Side-chain replacements in a minibinder against a Clostridium DUF6483 protein

An aspartate sits in a loop of the target, a DUF6483 family protein from Clostridium, placing a negative charge beside a patch of hydrophobic helical residues. The starting design, an 80-residue minibinder, faced this site with its third and fourth helices. All structures and binding effects here were computed from modelled interfaces, and none was measured.

Target sequence: MFEQDYIMRLIKNMITMTLKIFCDIDTKSPCMELLENEQSKNILSELIELIDYGQINEAENKLFKIYESKNKDYLKLALLFYSHLNEKDDDFLEKNNFTRDEIKVGLKDIMSMYGLSNFARVLLQDI

Starting binder: MSREERRRRLEEIKREMLELVRDDPEAAREVDRLVDQVIAARGPVDLDILVRLFRILRDQKGSTPQLEAIKLRFLDVIAQ

Backbone model:
């Protein structure tokens, strides 16, 4: 009954601990103000709108494409993206062809790009 | 990784951290204490220790490529 609540909390902890330990940002409420430039804020706003309209897979594909631009805010942008997505309930995710587990996979992929694969595994309690 | 090899790698990283804070004896004492707690841990490392440790280093030298590399090496060892 509460297994998804555990996964939501693990994902939230992964995001906040990565911000705290690796990005030196201590917050329990990640928000757009963490981004340093307006272009990054505009990009995130566009991705959040796609999520809210139910185009979750399209938003995620665009997120990964943005990595190629070498944006200095990218790690924070990606963490904020998954933070917003993790706040959606399971019904919203399933309705839009997505799952809570795919948030976990996406975060692992992002962190792997930064050499943090082992750290991500510890935070998600992969055994 | 054996516990002896883990200890050896953490001791090596500790020496590098202590060099970063050598001009502040109180910071150096705290870094030494926190890393020793990580070395002595027999289970999962308390993540608050990592937060406190990396904050001390950042406060002394700022967020630099050198500090980022040290963080990655330290995290890789404890994730073993």
């Amino acid at each position: 009954m509460f297994e998804q609540d555990y996964i939501m909390r693990l994902i939230k902890n992964m995001i906040t601990m990565t911000l705290k330990i690796f990005c030196d940002i201590d917050t329990k409420s990640p928000c757009m103000e963490l981004l340093e430039n307006e272009q990054s804020k505009n990009i995130l706003s566009e991705l959040i709108e796609l999520i809210d309209y139910g185009q979750i897979n399209e938003a995620e594909n665009k997120l990964f494409k943005i990595y190629e631009s070498k944006n200095k805010d990218y790690l924070k942008l990606a963490l904020l993206f998954y933070s917003h997505l993790n706040e959606k309930d399971d019904d919203f995710l399933e309705k839009n062809n997505f799952t809570r587990d795919e948030i976990k996979v996406g975060l692992k992929d992002i962190m792997s790009m930064y050499g943090l694969s082992n750290f991500a595994r510890v935070l998600l309690q992969d055994i | 990784m054996s516990r002896e090899e883990r200890r050896r790698r953490l001791e090596e990283i500790k020496r590098e951290m202590l060099e970063l804070v050598r001009d502040d004896p109180e910071a150096a004492r705290e870094v030494d204490r926190l890393v020793d707690q990580v070395i002595a841990a027999r289970g999962p490392v308390d993540l608050d220790i990592l937060v406190r440790l990396f904050r001390i280093l950042r406060d002394q030298k700022g967020s630099t490529p050198q500090l980022e590399a040290i963080k990655l090496r330290f995290l890789d060892v404890i994730a073993q």

Each round modified the incumbent, the best design up to that point. Round 1 combined Q37->E/L47->D/S63->M. On the binder, Q37 in helix 2 had no lasting target contact, L47 in helix 3 rested on target M17, and loop residue S63 hydrogen-bonded to target D24. Predicted binding was weaker. No reliable pose emerged. A charge against methionine or a lost hydrogen bond could have been responsible, but the effects were inseparable.

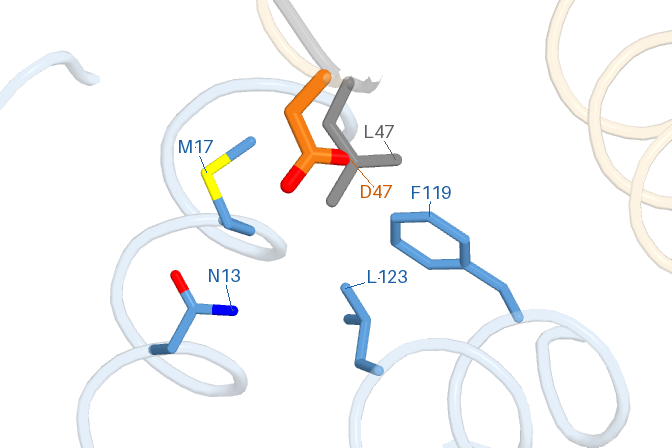
L47->D overlaid on the earlier pose near target N13, M17, F119 and L123, with the old side chain gray, the new one orange and target residues blue. Here and below, any dashes link polar atoms that lie close in one sampled model; some don't hold up in repeat predictions, and the text doesn't count them.

Round 2 tried F54->Y in helix 3, where phenylalanine lay against target I21. The replacement was predicted to be harmful. The binder's placement became uncertain, perhaps because the added hydroxyl found no partner in nonpolar surroundings.

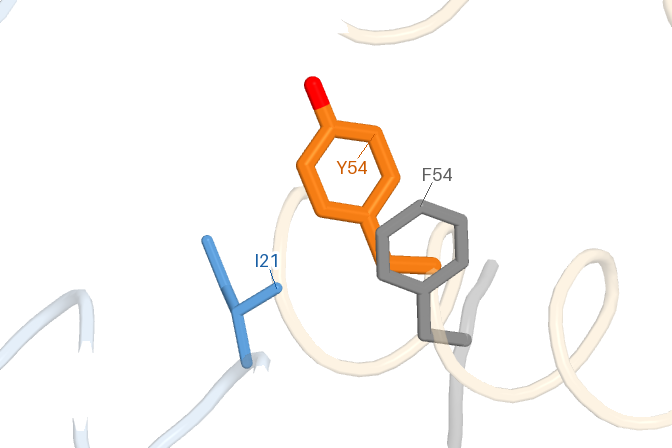
F54->Y beside target I21.

Round 3 made L72->I in helix 4, at a leucine touching target F22 and L116. This design was predicted to bind better and became the incumbent. Isoleucine kept both neighbors and also reached target Y114 and G115, although binder S63 and K71 lost hydrogen bonds. Branching nearer the backbone probably suited the shape of this patch.

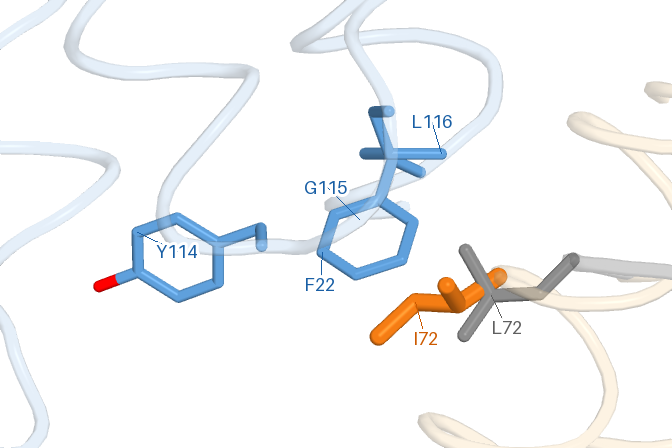
L72->I among target F22, Y114, G115 and L116.

Round 4 introduced R58->H in helix 3, where arginine leaned on target D24. Predicted binding was much weaker. The complex had no dependable arrangement, plausibly because histidine, shorter and mostly neutral, complements an aspartate less well.

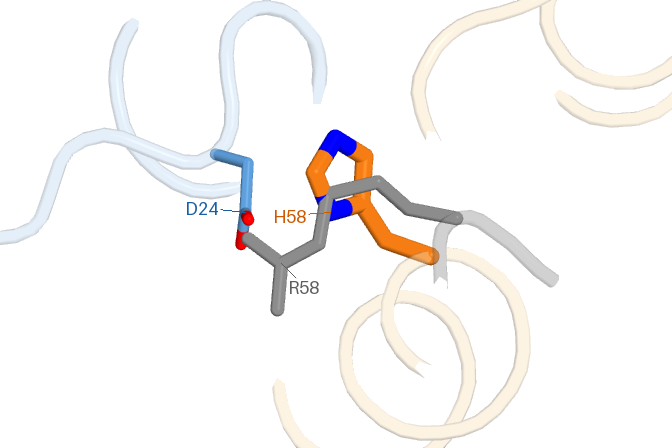
R58->H beside target D24.

Round 5 paired L47->M/L75->F. Binder L47 touched target M17 and I21, while L75 in helix 4 met target I21, L116 and F119. The pair was computed to be favorable and was carried forward. Methionine spanned target M17 and L123, and phenylalanine nestled among target I21, F22, F119 and V122. Binder R55, S63 and K71 regained polar contacts, though some contacts elsewhere lapsed. Fuller hydrophobic packing seemed a likely reason, but this round alone could credit neither replacement.

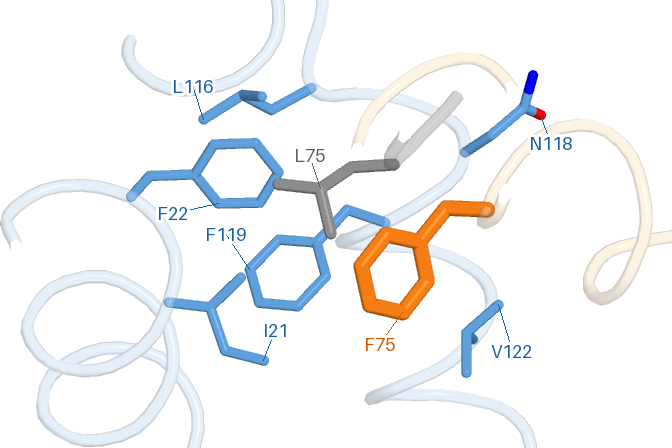
L75->F among target I21, F22, L116, N118, F119 and V122.

Round 6 applied R58->P/S63->A to two residues that contacted target D24. The variant was predicted to bind far worse. It lacked a credible pose. Neither new side chain can hydrogen-bond to aspartate, and proline may also have distorted helix 3.

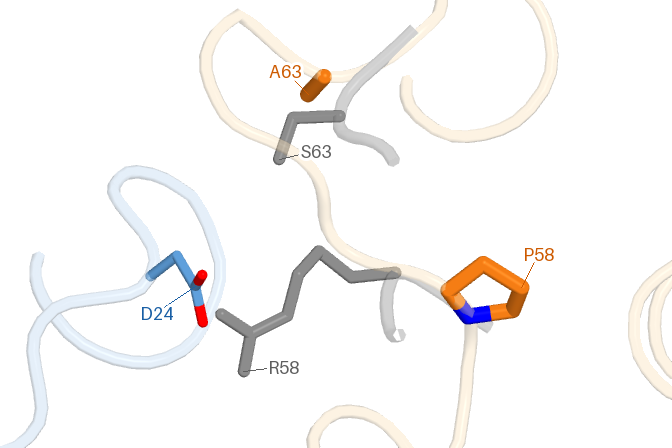
R58->P/S63->A around target D24.

Round 7 tested I72->V, at an isoleucine then resting on target L116. The replacement was predicted to be very harmful. Valine only grazed target G115 and L116, suggesting that this position needed isoleucine's length as well as its branching.

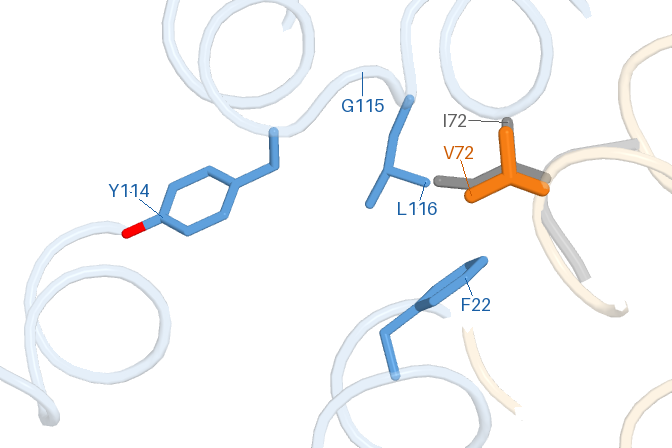
I72->V near target F22, Y114, G115 and L116.

Round 8 made F75->L, removing the ring that sat among target I21, F22, F119 and V122. The design was predicted to bind more weakly. Leucine touched target I21, L116 and F119 but missed F22 and V122, and binder R55 lost its salt bridge to target D26. This reversal isolated a benefit of phenylalanine, which probably bridged the two target helices more fully.

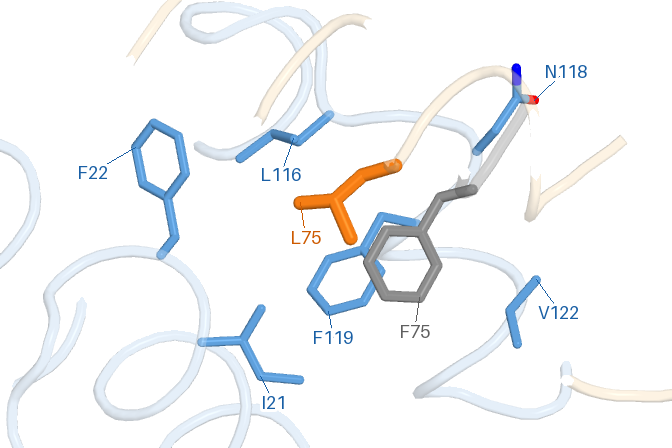
F75->L among target I21, F22, L116, N118, F119 and V122.

Round 9 combined Q37->E/P44->V/I78->L. Binder Q37 had no regular target partner, loop residue P44 brushed target D126, and I78 in helix 4 pressed against target V122. Predicted binding was stronger, and all three replacements entered the incumbent. Binder E37 stayed out of steady contact, V44 skimmed target Q125, and L78 only lightly met target V122. These contacts did not explain the gain.

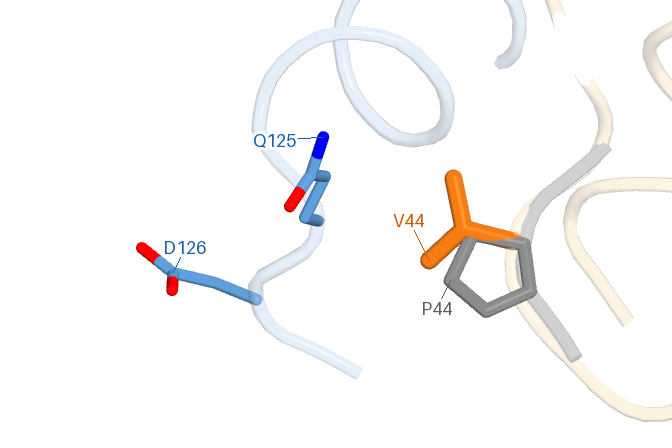
P44->V near target Q125 and D126.

Round 10 tried E68->R/F75->D in helix 4. The glutamate grazed target F22, and the phenylalanine contacted target I21, F22, F119 and V122. The pair was computed to be highly unfavorable. No trustworthy pose was found. Burying a carboxylate among hydrophobic residues was a likely cost, though the charge reversal at binder position 68 may have contributed.

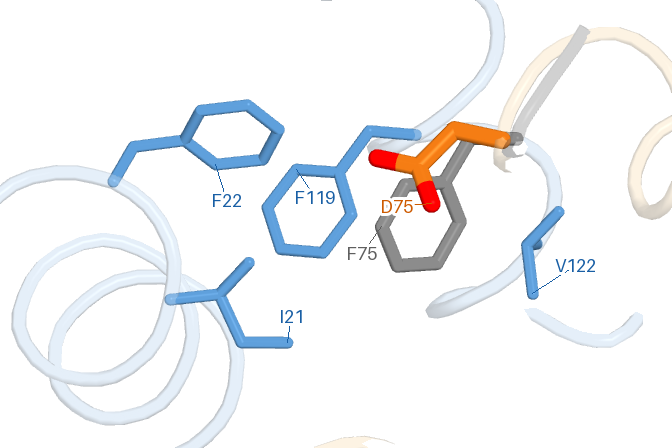
F75->D overlaid on the earlier pose near target I21, F22, F119 and V122.

Round 11 made K71->Q/L78->M in helix 4. The lysine formed a salt bridge with target D24, hydrogen-bonded to the backbone of target I21 and lay against target F22, while the leucine brushed target V122. The variant was predicted to bind much more weakly. Its position on the target was unresolved. Glutamine lacks lysine's charge and reach, a plausible cause, although the methionine was never tested alone.

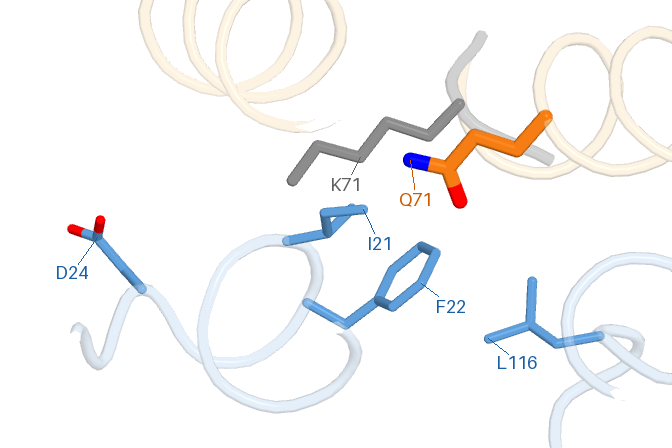
K71->Q near target I21, F22, D24 and L116.

Round 12 introduced R55->N in helix 3, where arginine formed a salt bridge with target D26. This was predicted to be harmful. Asparagine held no lasting target contact, presumably because a short, neutral side chain could not replace the ion pair.

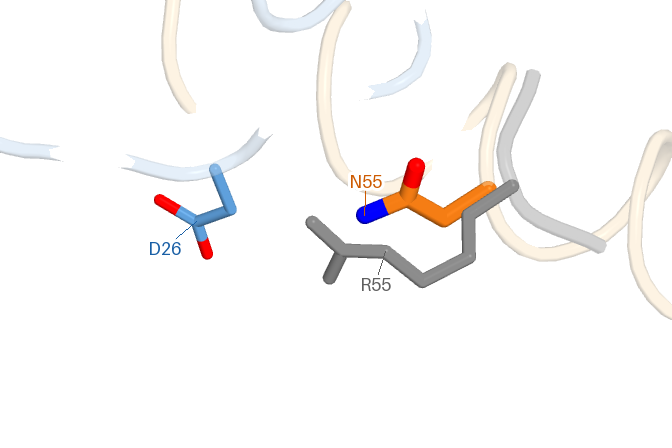
R55->N beside target D26.

Round 13 joined R55->E/K71->Q/I72->Q, at residues whose target partners included D26, D24 and L116, respectively. Predicted binding was far weaker. The binder could not be placed reliably. Charge repulsion, lost salt bridges and a polar group at a hydrophobic position could each have played a part.

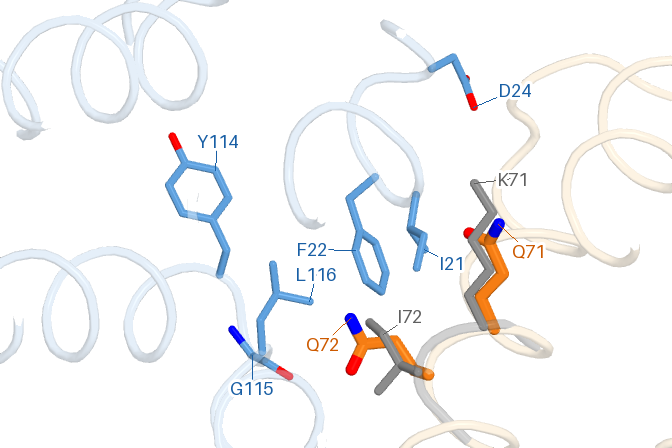
K71->Q/I72->Q overlaid on the earlier pose near target I21, F22, D24, Y114, G115 and L116.

Round 14 combined V51->L/F54->L/I72->V. Binder V51 in helix 3 touched target K20 and I21, F54 met target I21, and I72 met target L116. The set was computed to be strongly unfavorable. It yielded no convincing pose, although every side chain stayed hydrophobic, which suggested that shape mattered too. Valine at position 72 had already been costly alone, so the other two replacements could not be judged.

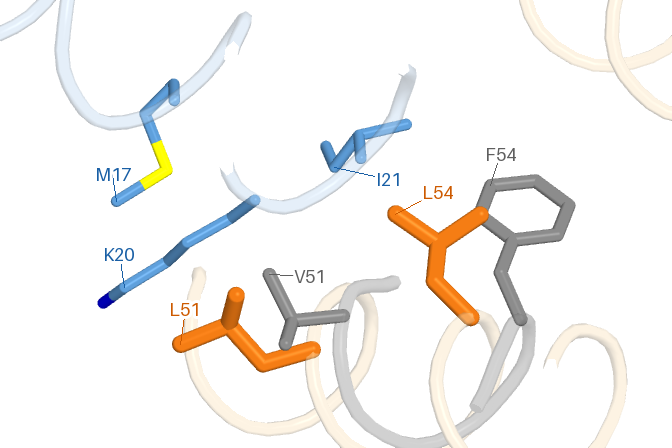
V51->L/F54->L overlaid on the earlier pose near target M17, K20 and I21.

Round 15 paired E4->A/Q66->E, in helices 1 and 4, at residues without steady target contacts. The design was predicted to bind far worse. Neither new residue engaged the target, so the contacts left this loss unexplained.

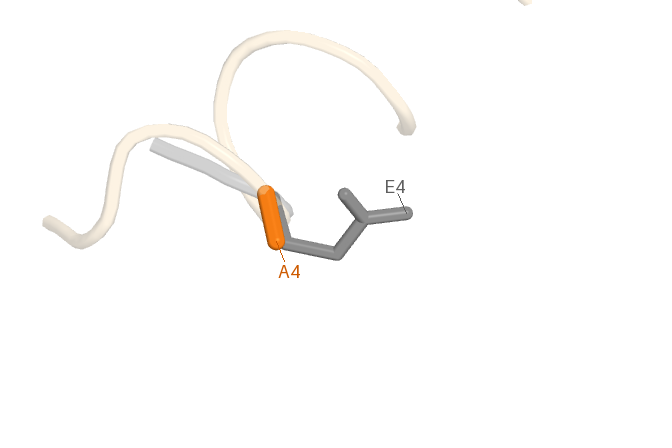
E4->A, with no target residue near enough to draw.

Round 16 applied D76->I/L78->Q in helix 4. The aspartate lay against target N118 and hydrogen-bonded to it, and the leucine skimmed target V122. The pair was predicted to be very harmful. No clear pose remained, possibly because isoleucine could not keep the hydrogen bond and glutamine was poorly matched to a nonpolar neighbor.

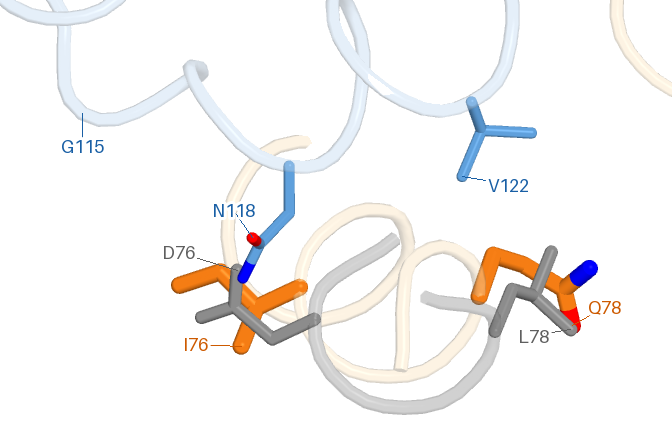
D76->I/L78->Q near target G115, N118 and V122.

Round 17 tested F74->V in helix 4, at a residue with no persistent target contact. The variant was predicted to bind more tightly and became the incumbent. Valine likewise lacked a target partner, but binder I72 gained contact with target F22, while binder A79 lost a backbone hydrogen bond to target R121. The benefit may have been indirect, through a shift in how helix 4 sat.

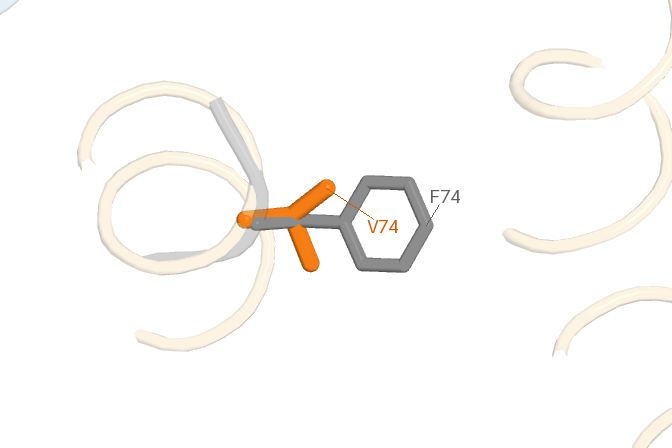
F74->V, with no target residue near enough to draw.

That design was the best overall. It carried Q37->E/P44->V/L47->M/L72->I/F74->V/L75->F/I78->L, had a confidently modelled interface, and was predicted to bind far better than the starting design.

Final binder: MSREERRRRLEEIKREMLELVRDDPEAAREVDRLVDEVIAARGVVDMDILVRLFRILRDQKGSTPQLEAIKIRVFDVLAQ

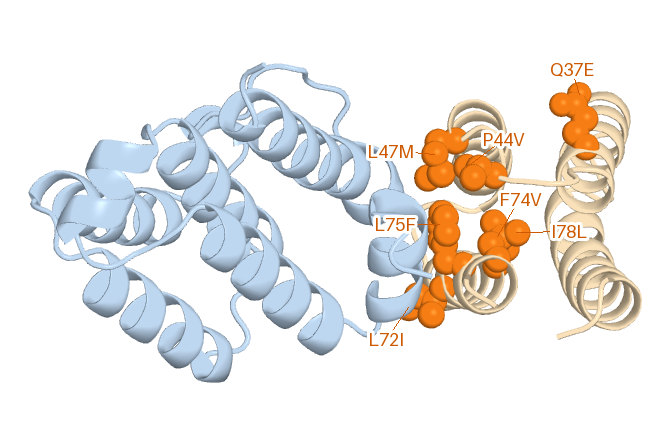
The whole final complex, with the target pale blue, the binder pale orange and side chains that differ from the start as orange spheres.

For this target, the predictions favored a closely fitted hydrophobic center. The clearest preferences were phenylalanine at binder position 75, against target I21, F22, F119 and V122; isoleucine over leucine or valine at 72, against target F22 and L116; and phenylalanine over tyrosine at 54, against target I21. Binder M47 and V51 completed that surface, though neither was tested alone.

Around the center, the predictions favored long, positive side chains facing the target's acidic loop: binder R55 for target D26, and binder R58 for target D24. Binder K71 and S63 also engaged target D24, and binder D76 met target N118, but support for these came only from combined replacements. The modelled results argued against shortening or neutralizing the basic residues, adding polar groups to the hydrophobic center, or putting proline in helix 3. They also warned against assuming that a replacement away from the interface is harmless.